Student: The target is a DUF3253 domain-containing protein from Coraliomargarita sinensis: MGMGDRQNIRASILKLLQARQENATICPSEAARDVFDRSEWSARMTLVRDVAAGMASEGQIEFCQKGEAVDPATVRGPVRLRLK

The starting binder is a nanobody: QVQLVETGGGLVQAGGSLRLSCAASGSLSSIKAMGWFRQAPGKEREFVATILSSFPFTYYADSVKGRFTISRDNGKNMVYLQMHSLKPEDTAIYYCAASSNIRLKIPRRFLYWGQGTQVTVSS

Predicted complex (target, then binder):
């Protein structure tokens, strides 16, 4: 069951973004490494992005590339996260 | 459209405890975060602690971590700040604040403010 993992990921994304300067971004892998141990975090990246997409749909964060907001459902390539 | 009323301030000796309360009323549906800021004489208003309305997430200034606990009672629209191990440096007017966004530590992002309650910690 991954419900606890999803809440931990959400809390990690919020913690990391709140600690940054206003409008700064994080890579989703920063949340993965914060929540999961060294042997596990890369395998959790799909879960992390899914949680982040849910947060974006709720209006809490946005996905961005090169400073521009992007749609997580259609974007290709590496993305960053920021507070909305 | 949102009113915030703080209670619980007072005079306490160093090492002591106080509990601040903030009652929120009015048009609360757009409020996503509430919290506490403080202002000492001659200083800028500074972040203390903030809590989200719909997700159990709290955020603290480094200077208060481990000593202060923010909590909420959504059924009563109350937010609390439990303060322990108080220091003279904690002396300030404490303000309750509310925001319609989740930027939790930036005073200008909070649109609604209470009148403040004085906390004085004597040595």
């Amino acid at each position: 069951m991954g419900m606890g993992d999803r809440q931990n990921i959400r809390a990690s994304i919020l913690k990391l973004l709140q600690a940054r300067q206003e409008n700064a971004t994080i890579c989703p892998s920063e949340a993965a490494r914060d929540v999961f141990d060294r042997s596990e975090w890369s395998a959790r990246m799909t879960l992390v992005r899914d949680v982040a997409a849910g947060m974006a749909s709720e209006g809490q964060i946005e996905f961005c590339q090169k400073g521009e907001a992007v749609d997580p459902a259609t974007v290709r390539g590496p993305v960053r996260l920021r507070l909305k | 459209q949102v009113q915030l009323v703080e209670t619980g301030g007072g005079l306490v000796q160093a090492g002591g405890s106080l509990r601040l309360s903030c009652a929120a009323s009015g048009s609360l549906s757009s409020i996503k975060a509430m919290g506490w800021f403080r202002q000492a004489p001659g200083k800028e208003r500074e972040f203390v602690a903030t809590i989200l309305s719909s997700f159990p997430f709290t955020y603290y200034a480094d200077s208060v971590k481990g000593r202060f606990t923010i909590s909420r009672d959504n059924g009563k629209n109350m937010v609390y700040l439990q303060m322990h191990s108080l220091k003279p440096e904690d002396t300030a007017i404490y303000y309750c604040a509310a925001s319609s966004n989740i930027r939790l530590k930036i005073p200008r992002r909070f649109l609604y403010w209470g009148q403040g309650t004085q906390v004085t910690v004597s040595s």

Where do they meet?

Tutor: With each chain numbered sequentially, the binder's CDR2 loop lies against the target helix bearing Ala11, Leu14 and Gln18. CDR3 also reaches target Gln18, along with Glu22, Asn23, Gln60, Leu83 and Lys84. All structures and outcomes here are computed, with no binding measurements behind them.

Student: What happens on swapping binder arginine 103 to methionine and lysine 105 to arginine?

Tutor: The calculation strongly disfavors it. In CDR3, Arg103 forms a salt bridge with target Glu22 and hydrogen-bonds to Asn23 and the Leu83 and Lys84 backbone. Methionine only rests against those last two. Arg105 adds a bond to the target's Arg20 backbone, apparently too little compensation.

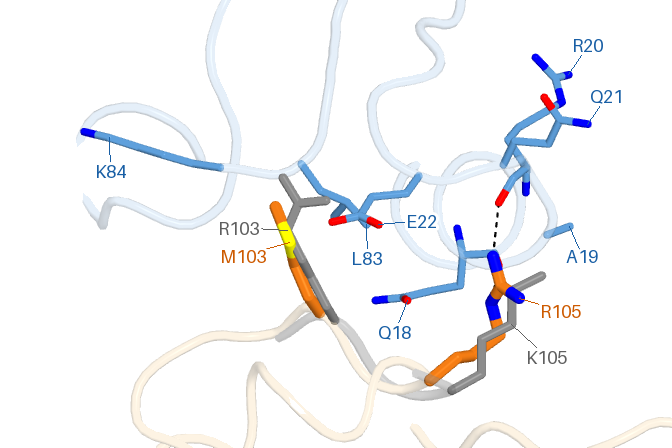
Arginine 103 to methionine and lysine 105 to arginine, old side chains gray and new orange, with target Gln18, Glu22 and Leu83 in blue. Here and below, any dashes link polar atoms that lie close in one sampled model; only those that persist from model to model count as bonds in the text.

Student: And isoleucine 102 to glutamate with arginine 109 to proline?

Tutor: Heavily disfavored, with no reliable placement on the target. Ile102 touches target Gln60 and Leu83, while Arg109 pairs with target Glu22. Putting charge beside a leucine and removing a salt bridge could both hurt.

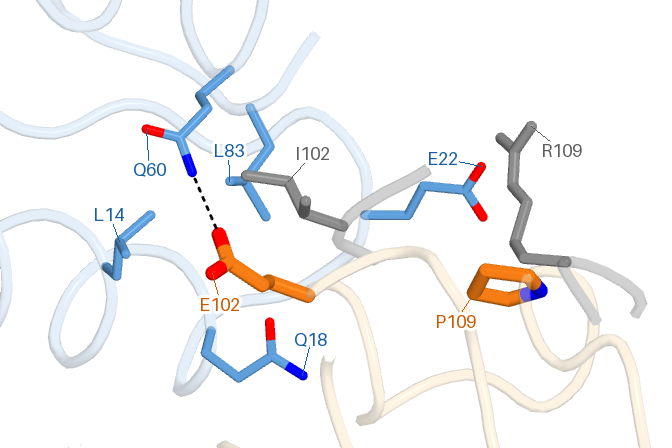
Isoleucine 102 to glutamate and arginine 109 to proline, near target Glu22, Gln60 and Leu83.

Student: Leucine 52 to glycine and leucine 104 to asparagine?

Tutor: This design is strongly disfavored, and its position is uncertain. Leu52 in CDR2 only grazes target Leu14, but Leu104 lies against target Gln18. Asparagine may supply too little nonpolar surface, and glycine may loosen CDR2.

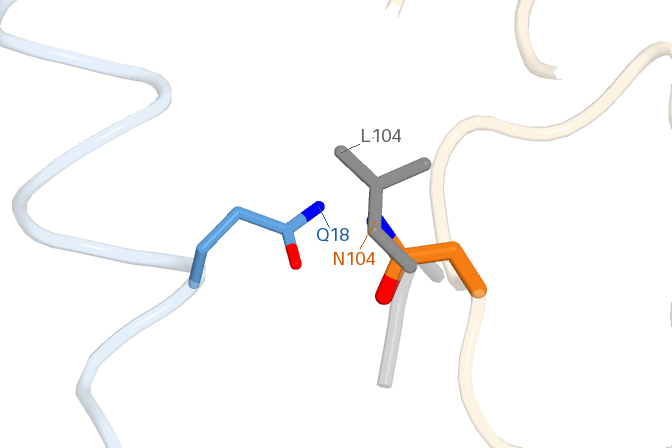
Leucine 104 to asparagine, beside target Gln18.

Student: What about arginine 103 to serine and isoleucine 106 to asparagine?

Tutor: Disfavored by a wide margin, leaving no dependable complex. Serine is probably too short to span target Glu22 to Lys84, and asparagine replaces the hydrocarbon that Ile106 sets against target Glu22.

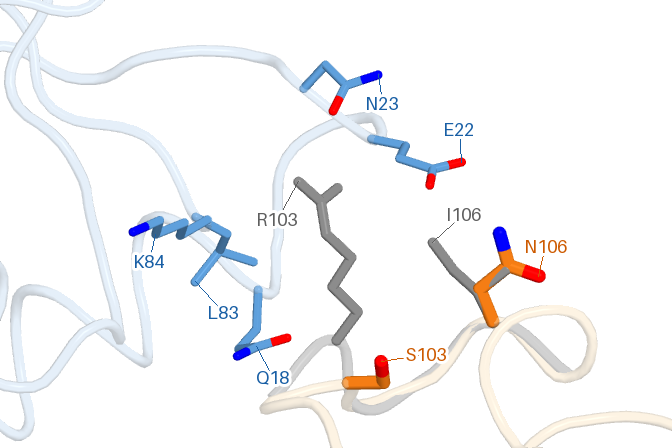
Arginine 103 to serine and isoleucine 106 to asparagine, overlaid on the earlier pose near target Glu22 and Lys84.

Student: Phenylalanine 55 to tryptophan, phenylalanine 57 to isoleucine and leucine 104 to phenylalanine?

Tutor: The calculation sharply disfavors them and cannot settle the binder. The original CDR2 rings cover target Ala11 and Leu14, and Leu104 meets target Gln18. The replacements are all hydrophobic, so shape seems to matter along this helix.

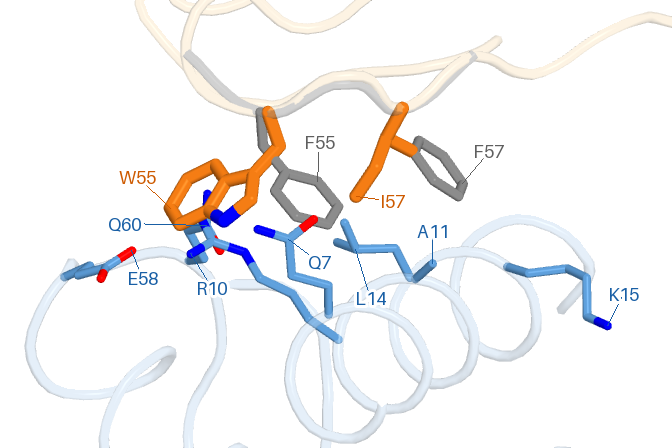
Phenylalanine 55 to tryptophan and phenylalanine 57 to isoleucine, overlaid on the earlier pose near target Ala11 and Leu14.

Student: Asparagine 101 to threonine, with lysine 105 to proline?

Tutor: Strongly disfavored, with the arrangement unresolved. Asn101 has no steady partner, but Lys105 hydrogen-bonds to the target's Gln18 backbone. Proline cannot donate that bond and may distort CDR3.

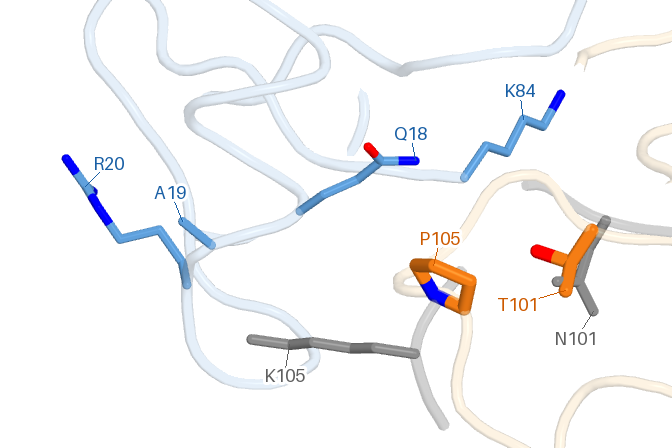
Lysine 105 to proline and asparagine 101 to threonine, with target Gln18 and Lys84.

Student: How do phenylalanine 57 to asparagine and isoleucine 106 to leucine fare?

Tutor: They are heavily disfavored, and no clear binding mode emerges. A small amide probably cannot replace a ring spanning target Ala11, Leu14, Lys15 and Gln18, though reshaping residue 106 beside target Glu22 may contribute.

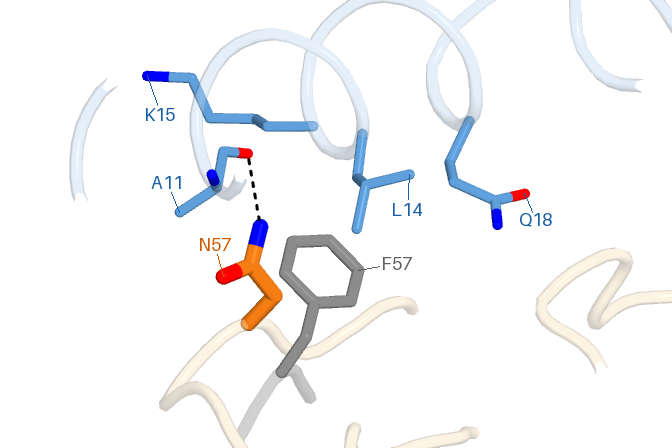
Phenylalanine 57 to asparagine, beside target Ala11, Leu14, Lys15 and Gln18.

Student: Leucine 52 to alanine, phenylalanine 55 to isoleucine and tyrosine 59 to leucine?

Tutor: Again greatly disfavored, without a trustworthy structure. Phe55 covers target Arg10, Ala11 and Leu14, and Tyr59 meets target Gln18. Shrinking them along with Leu52 may leave the helix poorly covered.

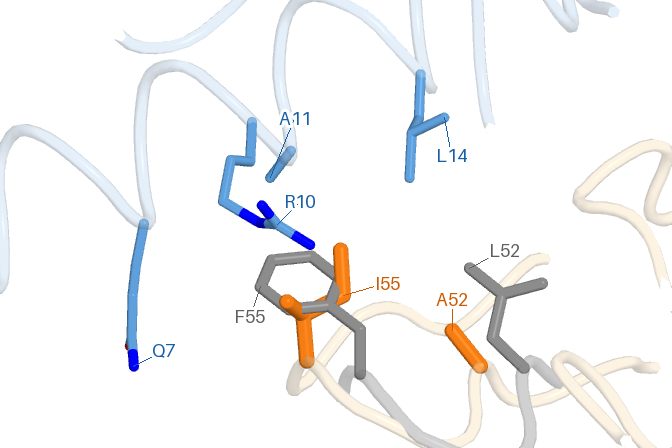
Phenylalanine 55 to isoleucine and leucine 52 to alanine, near target Arg10, Ala11 and Leu14.

Student: Lysine 32 to arginine, serine 100 to asparagine and arginine 103 to leucine?

Tutor: Strongly disfavored and not reliably placed, so the starting design remains the incumbent. Lys32 in CDR1 merely brushes target Glu58, and Ser100 has no lasting contact. Losing Arg103's polar bonds is a plausible cause, though not isolated.

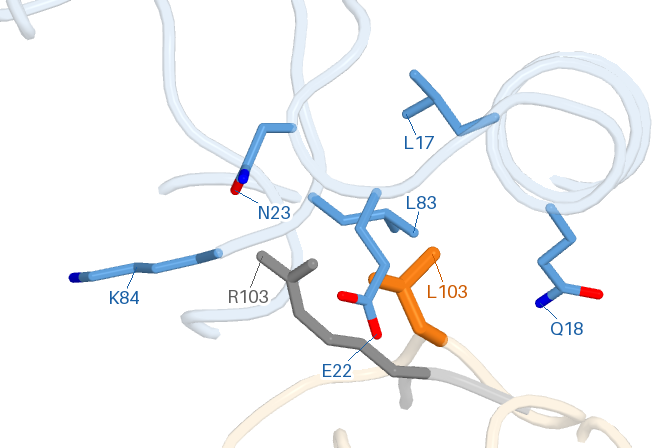
Arginine 103 to leucine, near target Glu22, Asn23 and Leu83.

Student: Serine 100 to aspartate and isoleucine 102 to phenylalanine?

Tutor: The calculation favors this design, which becomes the incumbent. Residue 100 still has no steady contact. Phe102 keeps the backbone hydrogen bond to target Gln18 and the packing against Gln60, but loses target Leu83. A flat ring may suit that surface, although the contacts do not explain the gain.

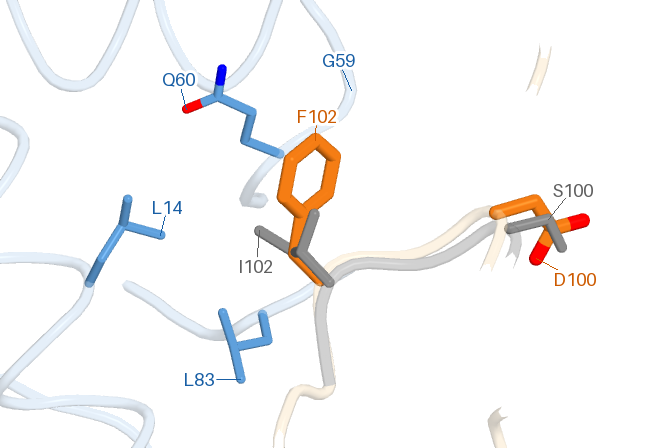
Isoleucine 102 to phenylalanine and serine 100 to aspartate, near target Gly59, Gln60 and Leu83.

Student: From there, phenylalanine 102 to isoleucine, lysine 105 to proline and proline 107 to valine?

Tutor: Sharply disfavored, with no convincing fit. The ring against target Gln60 goes, as does Lys105's bond to target Gln18. Pro107 has no steady contact, but relocating a proline could reshape the loop.

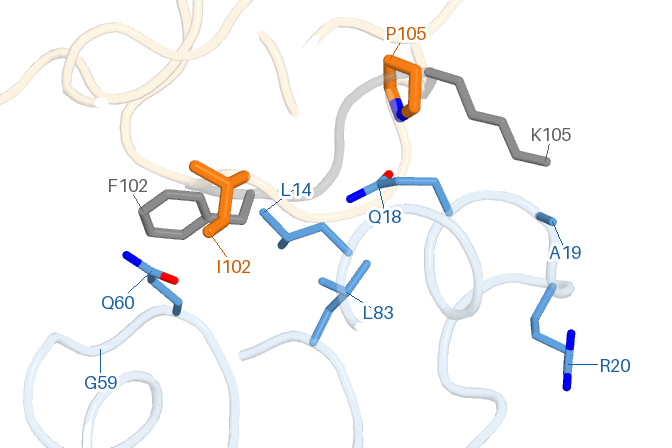
Phenylalanine 102 to isoleucine and lysine 105 to proline, overlaid on the earlier pose near target Gln18 and Gln60.

Student: Leucine 104 to alanine and arginine 108 to serine?

Tutor: That pair is strongly disfavored, its placement doubtful. The shorter side chains presumably surrender both the packing against target Gln18 and Arg108's salt bridge to target Glu22.

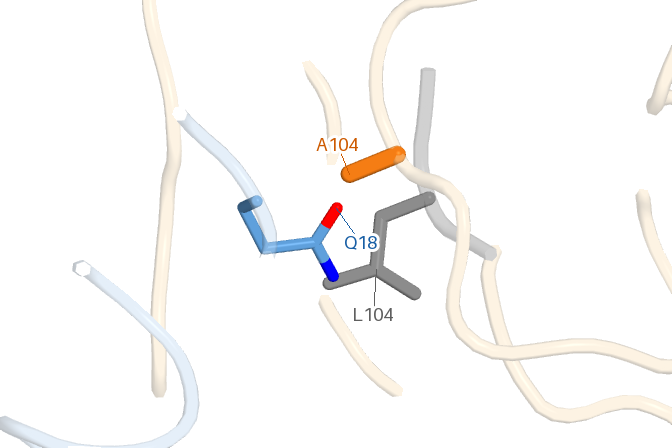
Leucine 104 to alanine, beside target Gln18.

Student: Tyrosine 59 to aspartate, leucine 104 to isoleucine and arginine 109 to tryptophan?

Tutor: The calculation heavily disfavors it. The incumbent's Tyr59 hydrogen-bonds to the target backbone at Gln18 and Ala19, whereas aspartate scarcely reaches Gln18. Ile104 keeps leucine's contacts, but Trp109 trades the salt bridge with target Glu22 for a hydrogen bond and packing. Lys105 also loses its bond, so the damage may be cumulative.

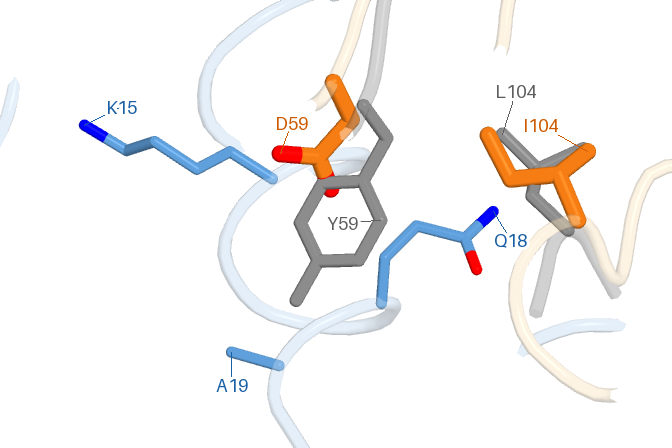
Tyrosine 59 to aspartate and leucine 104 to isoleucine, near target Lys15, Gln18 and Ala19.

Student: And tyrosine 59 to serine, leucine 104 to phenylalanine and arginine 109 to aspartate?

Tutor: Also greatly disfavored, this time without a credible complex. The side chains around target Gln18 change size, and Asp109 would likely repel target Glu22, which arginine attracts.

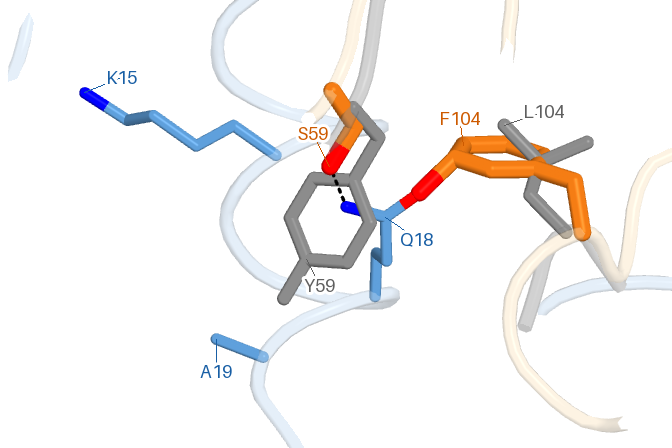
Tyrosine 59 to serine and leucine 104 to phenylalanine, near target Lys15, Gln18 and Ala19.

Student: Serine 53 to leucine, arginine 103 to tyrosine and arginine 108 to histidine?

Tutor: This one is favored and takes over as incumbent. Tyr103 and His108 give up salt bridges to target Glu22. Instead, tyrosine lies across target Glu22, Asn23, Leu83 and Lys84, bonding to the Asn23 and Leu83 backbone, while histidine touches and hydrogen-bonds to Glu22. Phe102 gains a backbone-to-backbone bond with target Lys84, and Arg109 a bond to target Asn23, though Phe55 leaves target Ala11. Residue 53 has no steady contact either way. Rings that both pack and hydrogen-bond may compensate for the lost charges.

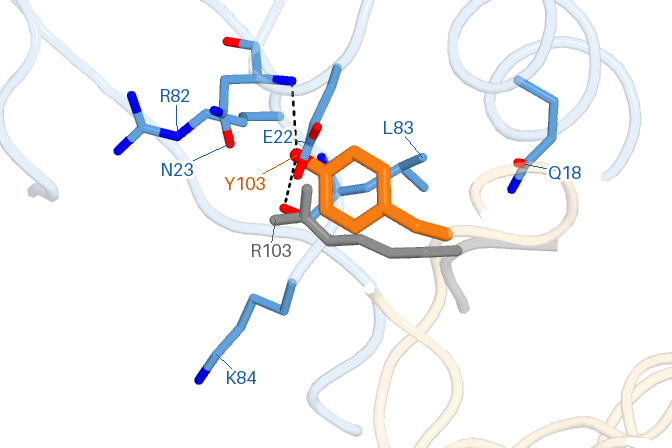
Arginine 103 to tyrosine, among target Glu22, Asn23, Leu83 and Lys84.

Student: Phenylalanine 57 to methionine, tyrosine 103 to isoleucine and leucine 104 to valine?

Tutor: Disfavored by a large margin, with the docking uncertain. Isoleucine lacks tyrosine's reach and hydroxyl, while methionine and valine probably cover the target helix around Gln18 less well.

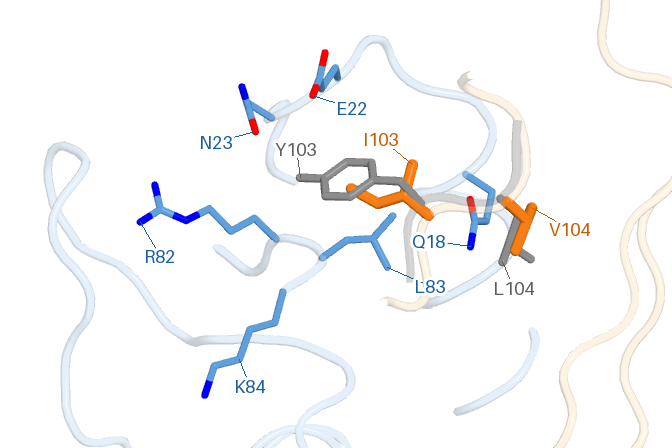
Tyrosine 103 to isoleucine and leucine 104 to valine, near target Gln18, Asn23 and Leu83.

Student: Tyrosine 59 to isoleucine and phenylalanine 102 to tyrosine?

Tutor: The calculation favors these swaps, and both enter the incumbent. Residue 59 still leans on target Gln18, and residue 102 keeps its backbone bonds and its place against target Gly59 and Gln60. Phe55 regains target Ala11, Lys105 trades its bond to target Gln18 for packing, and Tyr103 loses its bond to the target's Asn23 backbone. These shifts do not clearly explain the improvement.

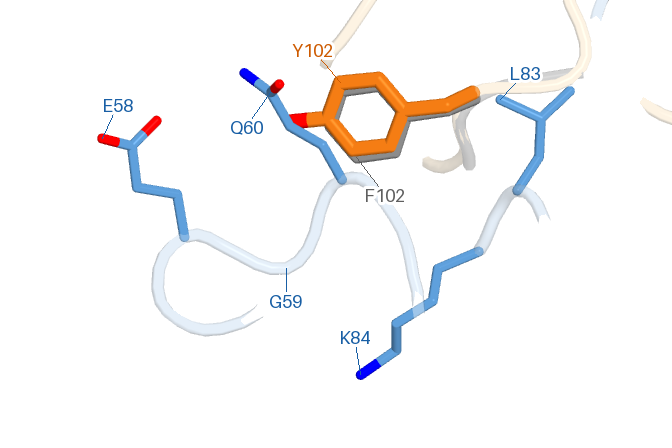
Phenylalanine 102 to tyrosine, near target Gly59, Gln60 and Lys84.

Student: Which design is best overall?

Tutor: That incumbent, which the calculation strongly favors over the start. It carries Leu53, Ile59, Asp100, Tyr102, Tyr103 and His108: QVQLVETGGGLVQAGGSLRLSCAASGSLSSIKAMGWFRQAPGKEREFVATILLSFPFTIYADSVKGRFTISRDNGKNMVYLQMHSLKPEDTAIYYCAASDNYYLKIPHRFLYWGQGTQVTVSS

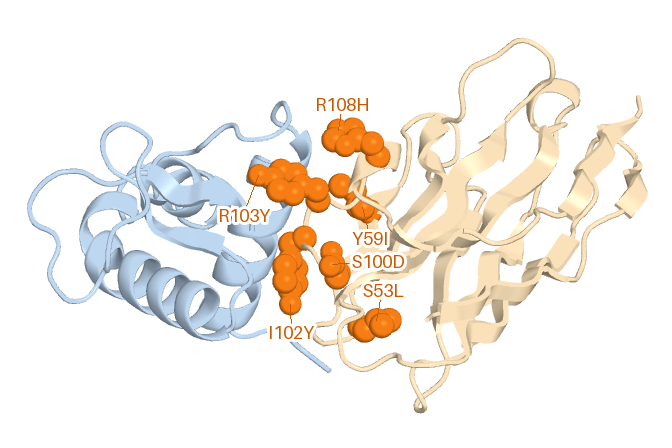
The final complex, target pale blue and binder pale orange, with side chains that differ from the start as orange spheres.

Student: So what does this target want from a binder?

Tutor: Every design combines swaps, so individual preferences are inferences. Along the target helix, the predictions favor binder Phe55 and Phe57 over target Ala11 and Leu14. They favor surrounding target Gln18 with binder Leu104, tyrosine or isoleucine at 59, and backbone bonds from 102 and 104.

They also favor an aromatic ring at 102 against target Gly59 and Gln60, and a long hydrogen-bonding side chain at 103, tyrosine or arginine, reaching target Asn23 and Leu83. Target Glu22 is best served by binder Arg109, with Ile106 and a donor such as histidine at 108.

The predictions argue against proline at 105 or 109, acids at 59, 102 or 109, small or purely nonpolar residues at 103, and replacing Phe55, Phe57 or Leu104, even with other hydrophobic residues.